# Shaping a minibinder against ribosomal RNA large subunit methyltransferase H

A tryptophan on a loop was the landmark of this site on ribosomal RNA large subunit methyltransferase H. Beside it lay a patch of nonpolar helical side chains, and beyond that a charged region that included the target's tail.

The target sequence: MMKITILTVGKLGRMVEAQLALDYASRATASGRALALGPVDILEVEARKPGKAAEAEVLRPHLEGAYVVACDEHGKAWKSRAFADHLARLRDDGNRRVVFLIGGADGLDPSILAAANETMAFGVQTWPHALARAMLAEQIYRAATILSGSPYHRD

The starting binder, 69 residues long: MSRPERLFEEMMEIYGEMEKEGRSEDEAIEDMREILKSLDSSEKEEFLIMILQNPDIIELYWEMMERFN

This is the structural model for those sequences.
């Protein structure tokens, strides 16, 4: 079972963006169970001081022992099926935990990017920051449906 | 009705016509692309929320992203 965590800077409370992200994470957890993918959860962190360096300090403890995918606009853009195949490969490689990192509004500190196992862009455009977690959770859910052959994704 | 909501509903009508007639999704994808280009930041966030709430339209969004980005 490969646990998947969306680790994001910023607490959204009861915003609709947070609810959408939780809903897709829940769907991804359910759909991934037969695939040994998940559970999928969302972990919010918040730095006491502004800036990427302070955010990096609160992110760093959560990365130990995980395969880390840093979300960055200069990372690899994935088509949905290729992303699904990549998640399956990470599982088959024996990773017990994958962490997807979403930085604050200004992105991730270079020290975090350098420490990540890989970088990823979902699309080659910037979303409003509050929606990034929901977009990623939907893509993870979609990946689970692709791997299971569910009709949610249409090639 | 807000501008993003009105434009989303208009796009849904195009998508419904495509489904009814079995036509390609190209018109809906182009319409979505033009809508997103026309929206300011807060309007775009509202429109994207509606996309995320609609599984059929999410597919078109990702297809558009693959095609144009």
């Amino acid at each position: 079972m490969m646990k998947i965590t969306i680790l994001t800077v910023g607490k959204l409370g009861r915003m609709v963006e947070a609810q959408l992200a939780l809903d897709y994470a829940s769907r991804a957890t359910a759909s991934g169970r037969a695939l040994a993918l998940g559970p999928v959860d969302i972990l919010e962190v918040e730095a006491r001081k502004p800036g990427k360096a302070a955010e990096a300090e609160v992110l760093r403890p959560h990365l130990e022992g995980a395969y880390v995918v840093a979300c960055d606009e200069h990372g690899k853009a994935w088509k949905s099926r290729a992303f699904a195949d990549h998640l399956a490969r990470l599982r088959d490689d024996g990773n017990r935990r994958v962490v997807f990192l979403i930085g604050g509004a200004d992105g991730l500190d270079p020290s975090i990017l350098a420490a990540a196992n890989e970088t990823m862009a979902f699309g080659v455009q910037t979303w409003p920051h509050a929606l990034a977690r929901a977009m990623l959770a939907e893509q993870i859910y979609r990946a689970a449906t692709i791997l299971s052959g569910s009709p949610y994704h249409r090639d | 009705m807000s501008r993003p909501e009105r434009l989303f509903e208009e796009m849904m009508e195009i998508y419904g016509e495509m489904e009814k007639e079995g036509r390609s999704e190209d018109e809906a994808i182009e319409d979505m692309r033009e809508i997103l280009k026309s929206l300011d930041s807060s309007e775009k966030e509202e429109f994207l929320i509606m996309i995320l709430q609609n599984p059929d339209i999410i597919e078109l969004y990702w297809e558009m992203m693959e095609r144009f980005n």

Every structure and binding effect here, however plausible, was computed rather than measured.

The binder met the target mainly through its third and fourth helices. From helix 3, L48, I49 and L52 covered the target's patch around L20, L131 and M135. From helix 4, Y61 and W62 lay against the landmark tryptophan, W127, while E59 paired with target R142. Each step made one or two swaps in the working design, the best binder up to that point, and was judged against it.

## E63->Q

The opening swap, E63->Q, was predicted to improve binding. This helix 4 position had no steady contact with the target as either acid or amide, and binder E59 even lost a hydrogen bond to target H153. The contacts therefore did not explain the gain. Q63 entered the working design.

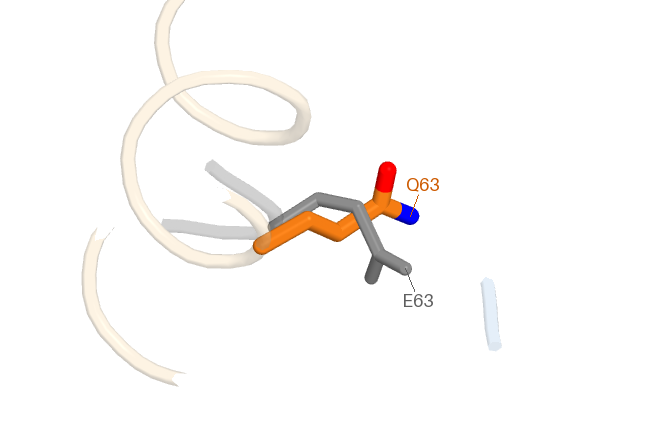
E63->Q, with the old side chain gray and the new one orange; target residues, blue in close-ups, were too distant to be drawn here. In every panel, a dashed line is a polar contact in that particular model; some don't hold up in repeat predictions, and the text doesn't count them.

## D56->W

D56->W brought a predicted loss and was dropped. The aspartate on helix 4 only grazed target R154, and the much larger tryptophan did no more. Giving up a negative charge near an arginine, with no packing in return, may have been the cost.

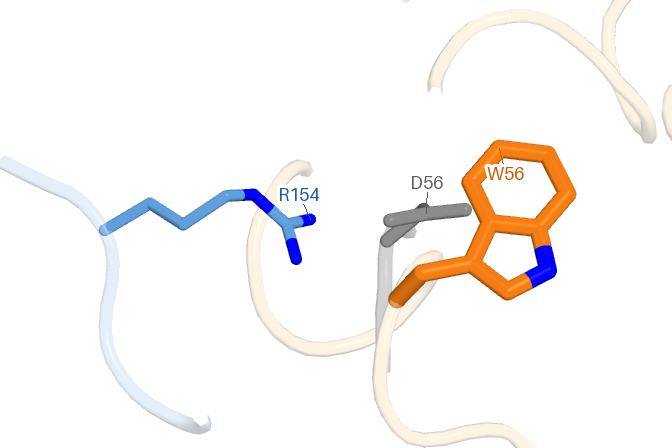
D56->W beside target R154.

## W62->N

With W62->N came a large predicted loss. From helix 4, the tryptophan had rested against target F122, W127, M135 and Q139 while hydrogen-bonding to E138. Asparagine merely brushed Q139. New contacts appeared elsewhere, but apparently could not replace a ring offering both a broad surface and a hydrogen-bond donor. W62 stayed.

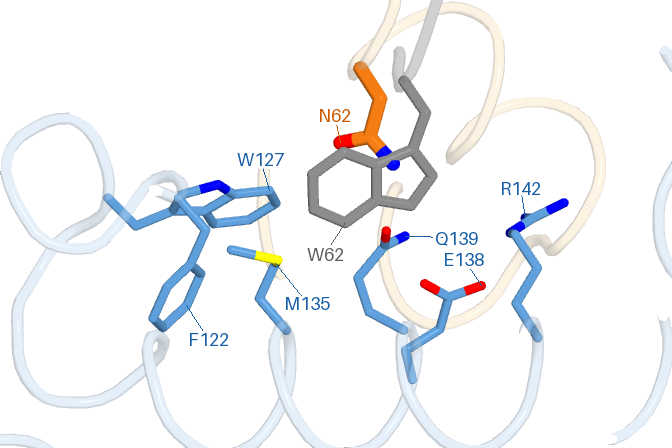
W62->N among target F122, W127, M135, E138, Q139 and R142.

## E45->Q/Q53->L

The helix 3 pair E45->Q/Q53->L was predicted to impair binding severely. Binder E45 had sat near the like charge of target E17; glutamine made a hydrogen bond there instead and still touched target P128 and L131. L53 settled against target L20, which Q53 had hardly reached. Both changes looked favorable, so the contacts left the loss unexplained. Neither was kept.

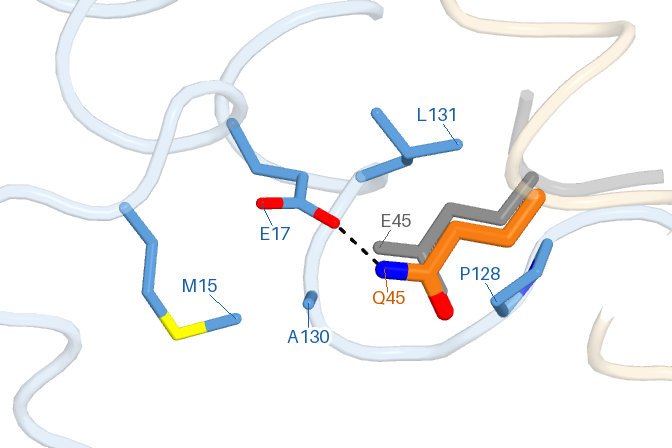
E45->Q near target E17, P128 and L131.

## Q53->L

On its own, Q53->L gave a predicted loss and was set aside. Leucine again leaned on target L20, but binder I49 came away from target V16, perhaps trading one nonpolar contact for another. Because the pair had fared worse still, Q45 probably carried a cost of its own, at least alongside L53.

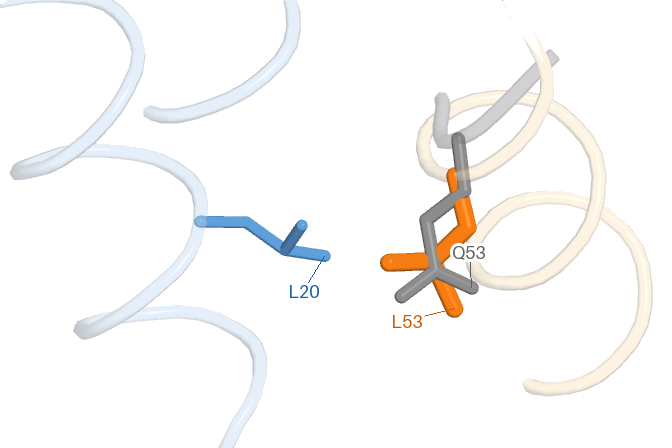
Q53->L next to target L20.

## Y61->F

Y61->F was predicted to impair binding. The ring on helix 4 still lay against target W127 and M135, but without its hydroxyl it lost the hydrogen bond to W127. That bond seemed worth more than the new contact between binder M65 and the same tryptophan. The working design retained tyrosine.

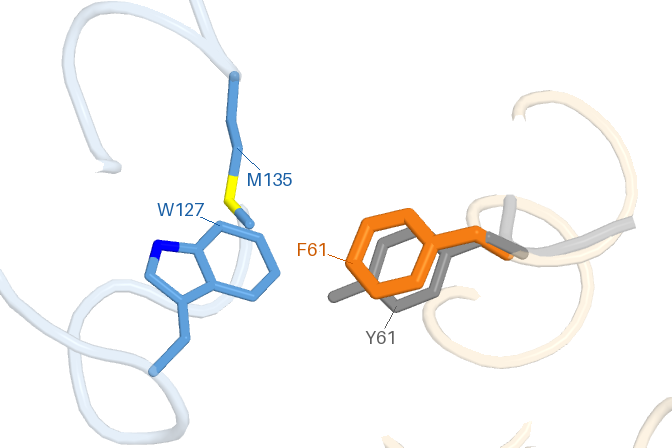
Y61->F with target W127 and M135.

## L52->M/E66->Y

A predicted loss followed L52->M/E66->Y. On helix 3, methionine preserved leucine's contacts with target L20, A134, M135 and E138 and added packing against Y24. On helix 4, tyrosine stayed by target K79 and reached W78, hydrogen-bonding to its backbone. Binder E45, meanwhile, slipped off target L131. The added contacts did not pay, though neither swap could be blamed individually, and both were discarded.

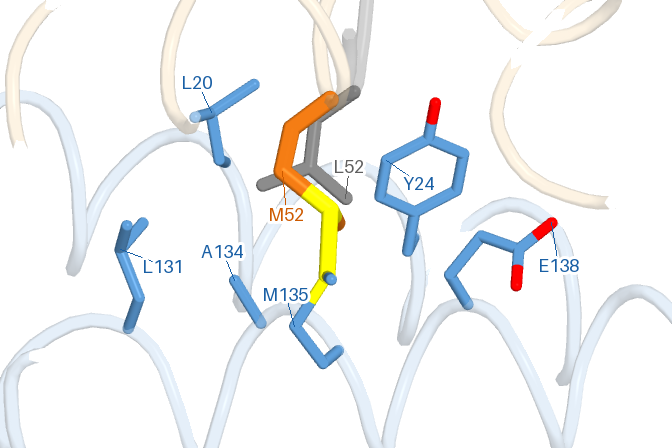
L52->M amid target L20, Y24, L131, A134, M135 and E138.

## E66->L

The single swap E66->L produced a large predicted loss and was rejected. Glutamate had rested against target K79, whereas leucine spread across A77, W78 and K79. Binder E59 also stopped packing against target R154. A plausible reading was that this loop, with its lysine and polar backbone, suited an acid better than a nonpolar group.

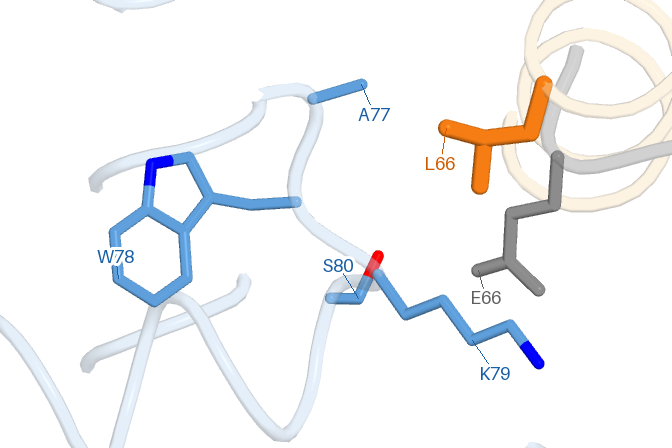
E66->L alongside target A77, W78, K79 and S80.

## Y15->F/L48->F

Y15->F/L48->F was predicted to impair binding greatly. On helix 1, position 15 lost its faint contact with target R154. On helix 3, F48 still met target W127 and P128 but no longer L131, and binder Y61 lost both its hydrogen bond to W127 and its contact with target M135. The bulkier ring at 48 may have displaced Y61, although the swaps were never separated. Neither went forward.

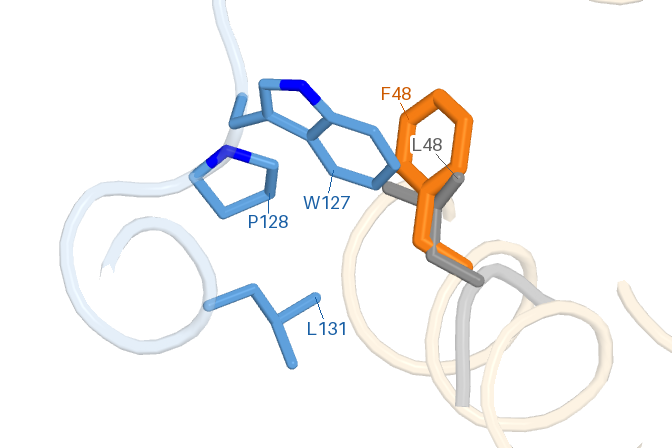
L48->F by target W127, P128 and L131.

## E59->N

E59->N yielded a predicted gain. On helix 4, the salt bridge to target R142 became a hydrogen bond, while the packing and backbone hydrogen bond with target R154 survived. Farther along, binder Q63 gained a hydrogen bond to the backbone of target D155, and binder E66 gained one to target S80. The shorter side chain may have let the helix seat better, even as binder L48 left target P128. N59 joined the working design.

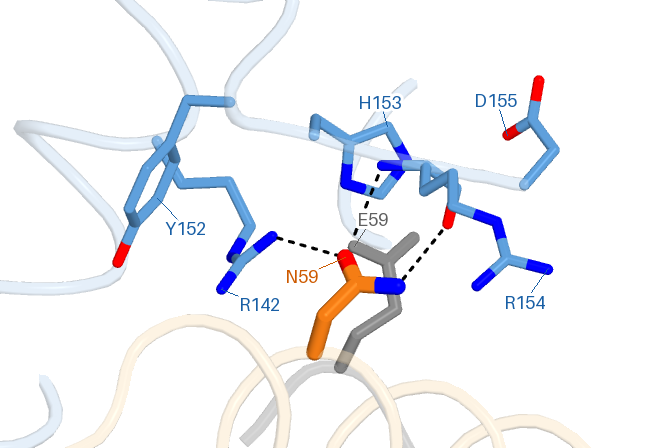
E59->N facing target R142 and the tail from Y152 to D155.

## I58->V

I58->V left predicted binding essentially unchanged. Valine, one carbon smaller, touched target E138 from helix 4 as isoleucine had. Nearby packing shifted, with binder L52 exchanging target A134 for Y24 and binder W62 leaving target M135. With no clear benefit from the swap, I58 remained.

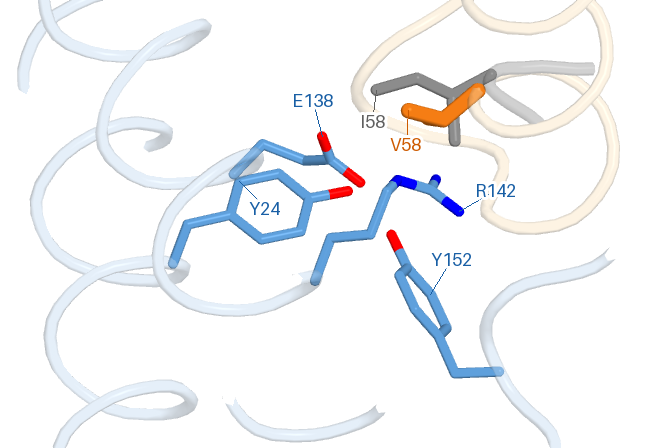
I58->V with target Y24, E138, R142 and Y152.

## E25->Q/E45->T

Together, E25->Q/E45->T were predicted to improve binding. On helix 2, position 25 gave up its salt bridge to target R154 and only skimmed D155, while binder D56 took over the pairing with that arginine. On helix 3, threonine removed the like charge beside target E17 and made just glancing contact with E17, P128 and L131.

Relief of repulsion was a tempting explanation, but glutamine had also removed that charge, in a pair that fared badly. Threonine's smaller size or the new partner for R154 might have mattered, and neither swap could take sole credit. Both were carried forward.

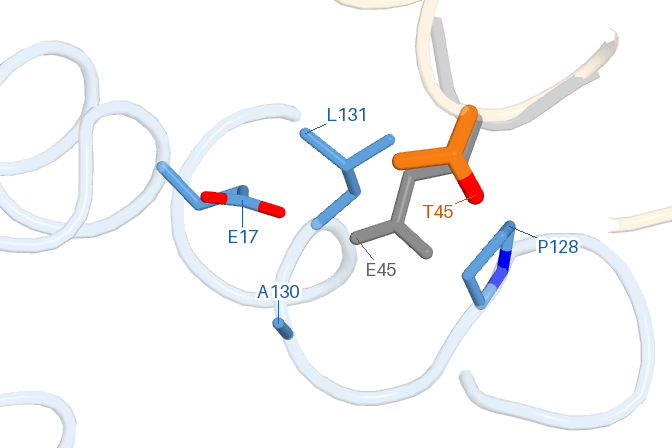
E45->T near target E17, P128, A130 and L131.

## K44->L/Y61->S

K44->L/Y61->S led to a large predicted loss, and the pair was dropped. K44 on helix 3 had scarcely reached target T126, and leucine found no steady partner. Serine at 61 lost both the hydrogen bond to target W127 and the packing against M135. It carried a hydroxyl, but presumably lacked the reach to use it. That fitted the phenylalanine result, though a contribution from L44 could not be excluded.

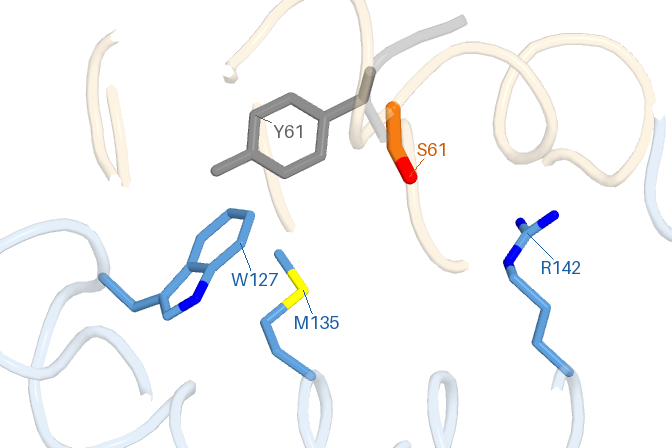
Y61->S with target W127, M135 and R142.

## N69->L

Predicted binding held about level with N69->L. At the binder's very end, asparagine had grazed target A77, and leucine lay against both A77 and K79. Packing from a probably mobile terminus seemed to be worth little, and the working design kept N69.

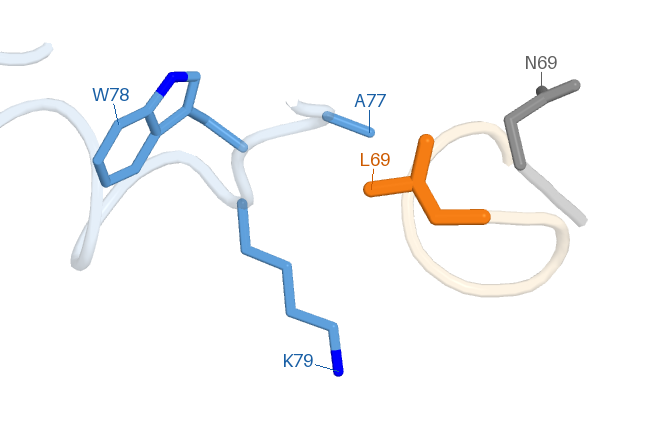
N69->L beside target A77, W78 and K79.

## I58->V

Tried again, now with Q25 and T45 in place, I58->V made no appreciable difference to predicted binding. Contact with target E138 persisted amid small rearrangements along helix 3. The position appeared to accept either branched nonpolar side chain, and isoleucine stayed.

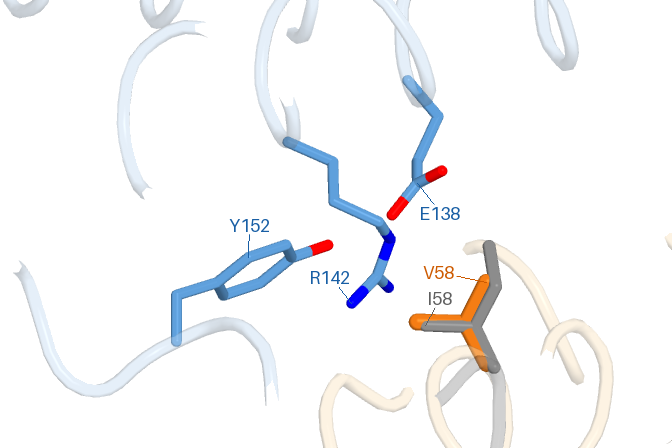
I58->V next to target E138, R142 and Y152.

## L52->I/E66->R

For L52->I/E66->R, the predicted loss was large. No reliable bound arrangement emerged, so there were no new contacts to read. L52 had nestled among target L20, A134, M135 and E138, while E66 had touched target K79 and hydrogen-bonded to S80. Isoleucine's branching near the backbone might have fitted poorly, or arginine might have repelled the lysine, but both ideas remained conjecture. Neither swap was adopted.

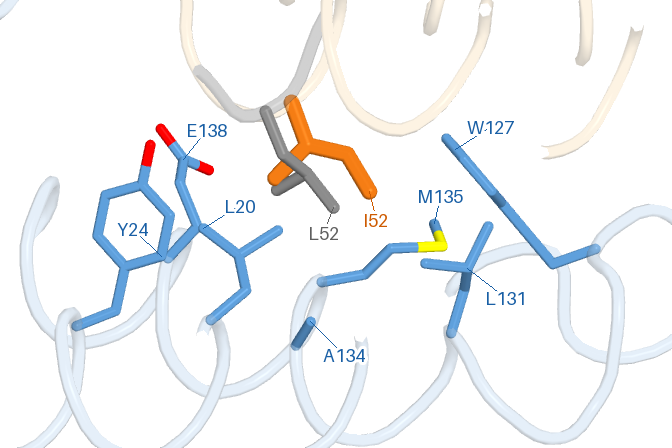
L52->I among target L20, Y24, W127, L131, A134, M135 and E138.

## I58->D

I58->D was predicted to impair binding sharply and was discarded. Aspartate gained a salt bridge to target R142 and a hydrogen bond to Y152, but it also put a negative charge against target E138, where isoleucine had simply packed. Repulsion, along with the cost of stripping water from an acid, probably outweighed the new bonds.

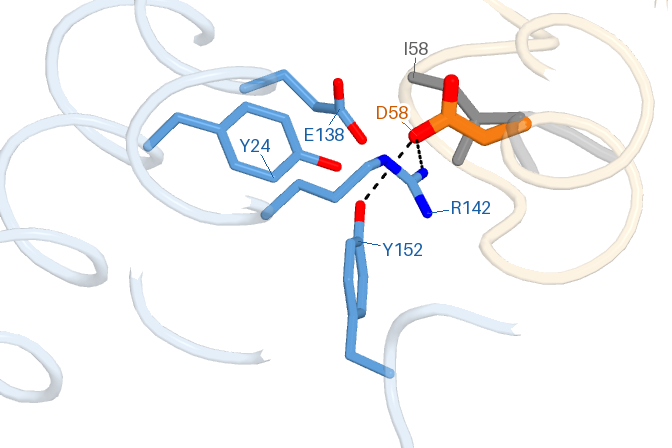
I58->D with target Y24, E138, R142 and Y152.

## N59->V

A large predicted loss came with N59->V. Valine's side chain could not reproduce asparagine's hydrogen bonds to target R142 and the R154 backbone, and it only brushed those residues and Y152. Binder Q63 also lost its bonds to the backbone of the target's tail, suggesting that N59 supported a wider polar network. Asparagine was retained.

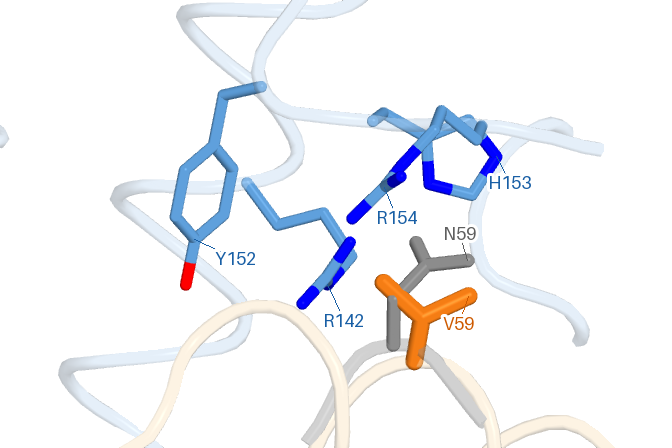
N59->V facing target R142, Y152, H153 and R154.

## E25->Q/E45->T/E59->N/E63->Q

The best design overall combined E25->Q/E45->T/E59->N/E63->Q. It showed a large predicted gain over the start, with a confidently modelled interface.

Its sequence: MSRPERLFEEMMEIYGEMEKEGRSQDEAIEDMREILKSLDSSEKTEFLIMILQNPDIINLYWQMMERFN

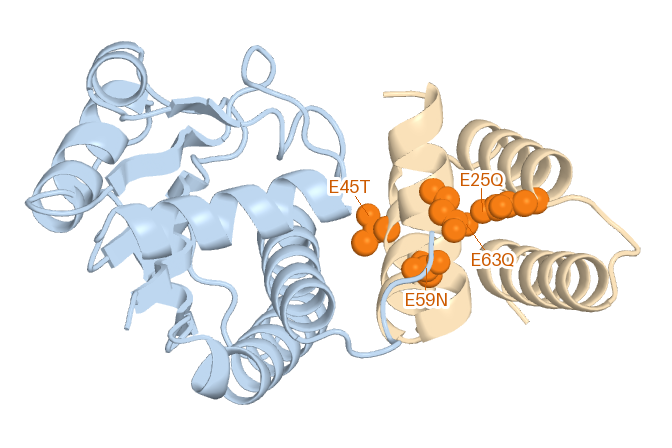
The whole final complex, with the target pale blue, the binder pale orange and the side chains changed by E25->Q/E45->T/E59->N/E63->Q as orange spheres.

## What this target wanted from a binder

The predictions favored an aromatic core on helix 4: W62 spanning target F122, W127, M135 and Q139 while bonding to E138, and Y61 holding its hydroxyl out to W127. Beside it, aliphatic L48, I49 and L52 covered the target's nonpolar patch, and isoleucine or valine at 58 suited the spot against target E138.

Around that core, they favored polar side chains. N59 bonded to target R142, N59 and Q63 held the backbone of the target's tail, D56 paired with target R154, and E66 met target K79 and S80. Glutamine was preferred to leucine at 53, while Q25 and T45 were supported only as a pair.

The predictions argued against shrinking either core aromatic, placing an acid at 58, or putting nonpolar side chains at 53, 56, 59 or 66. Paired swaps also suggested caution in reshaping L48 or L52. Throughout, extra contacts alone were a poor guide to predicted binding.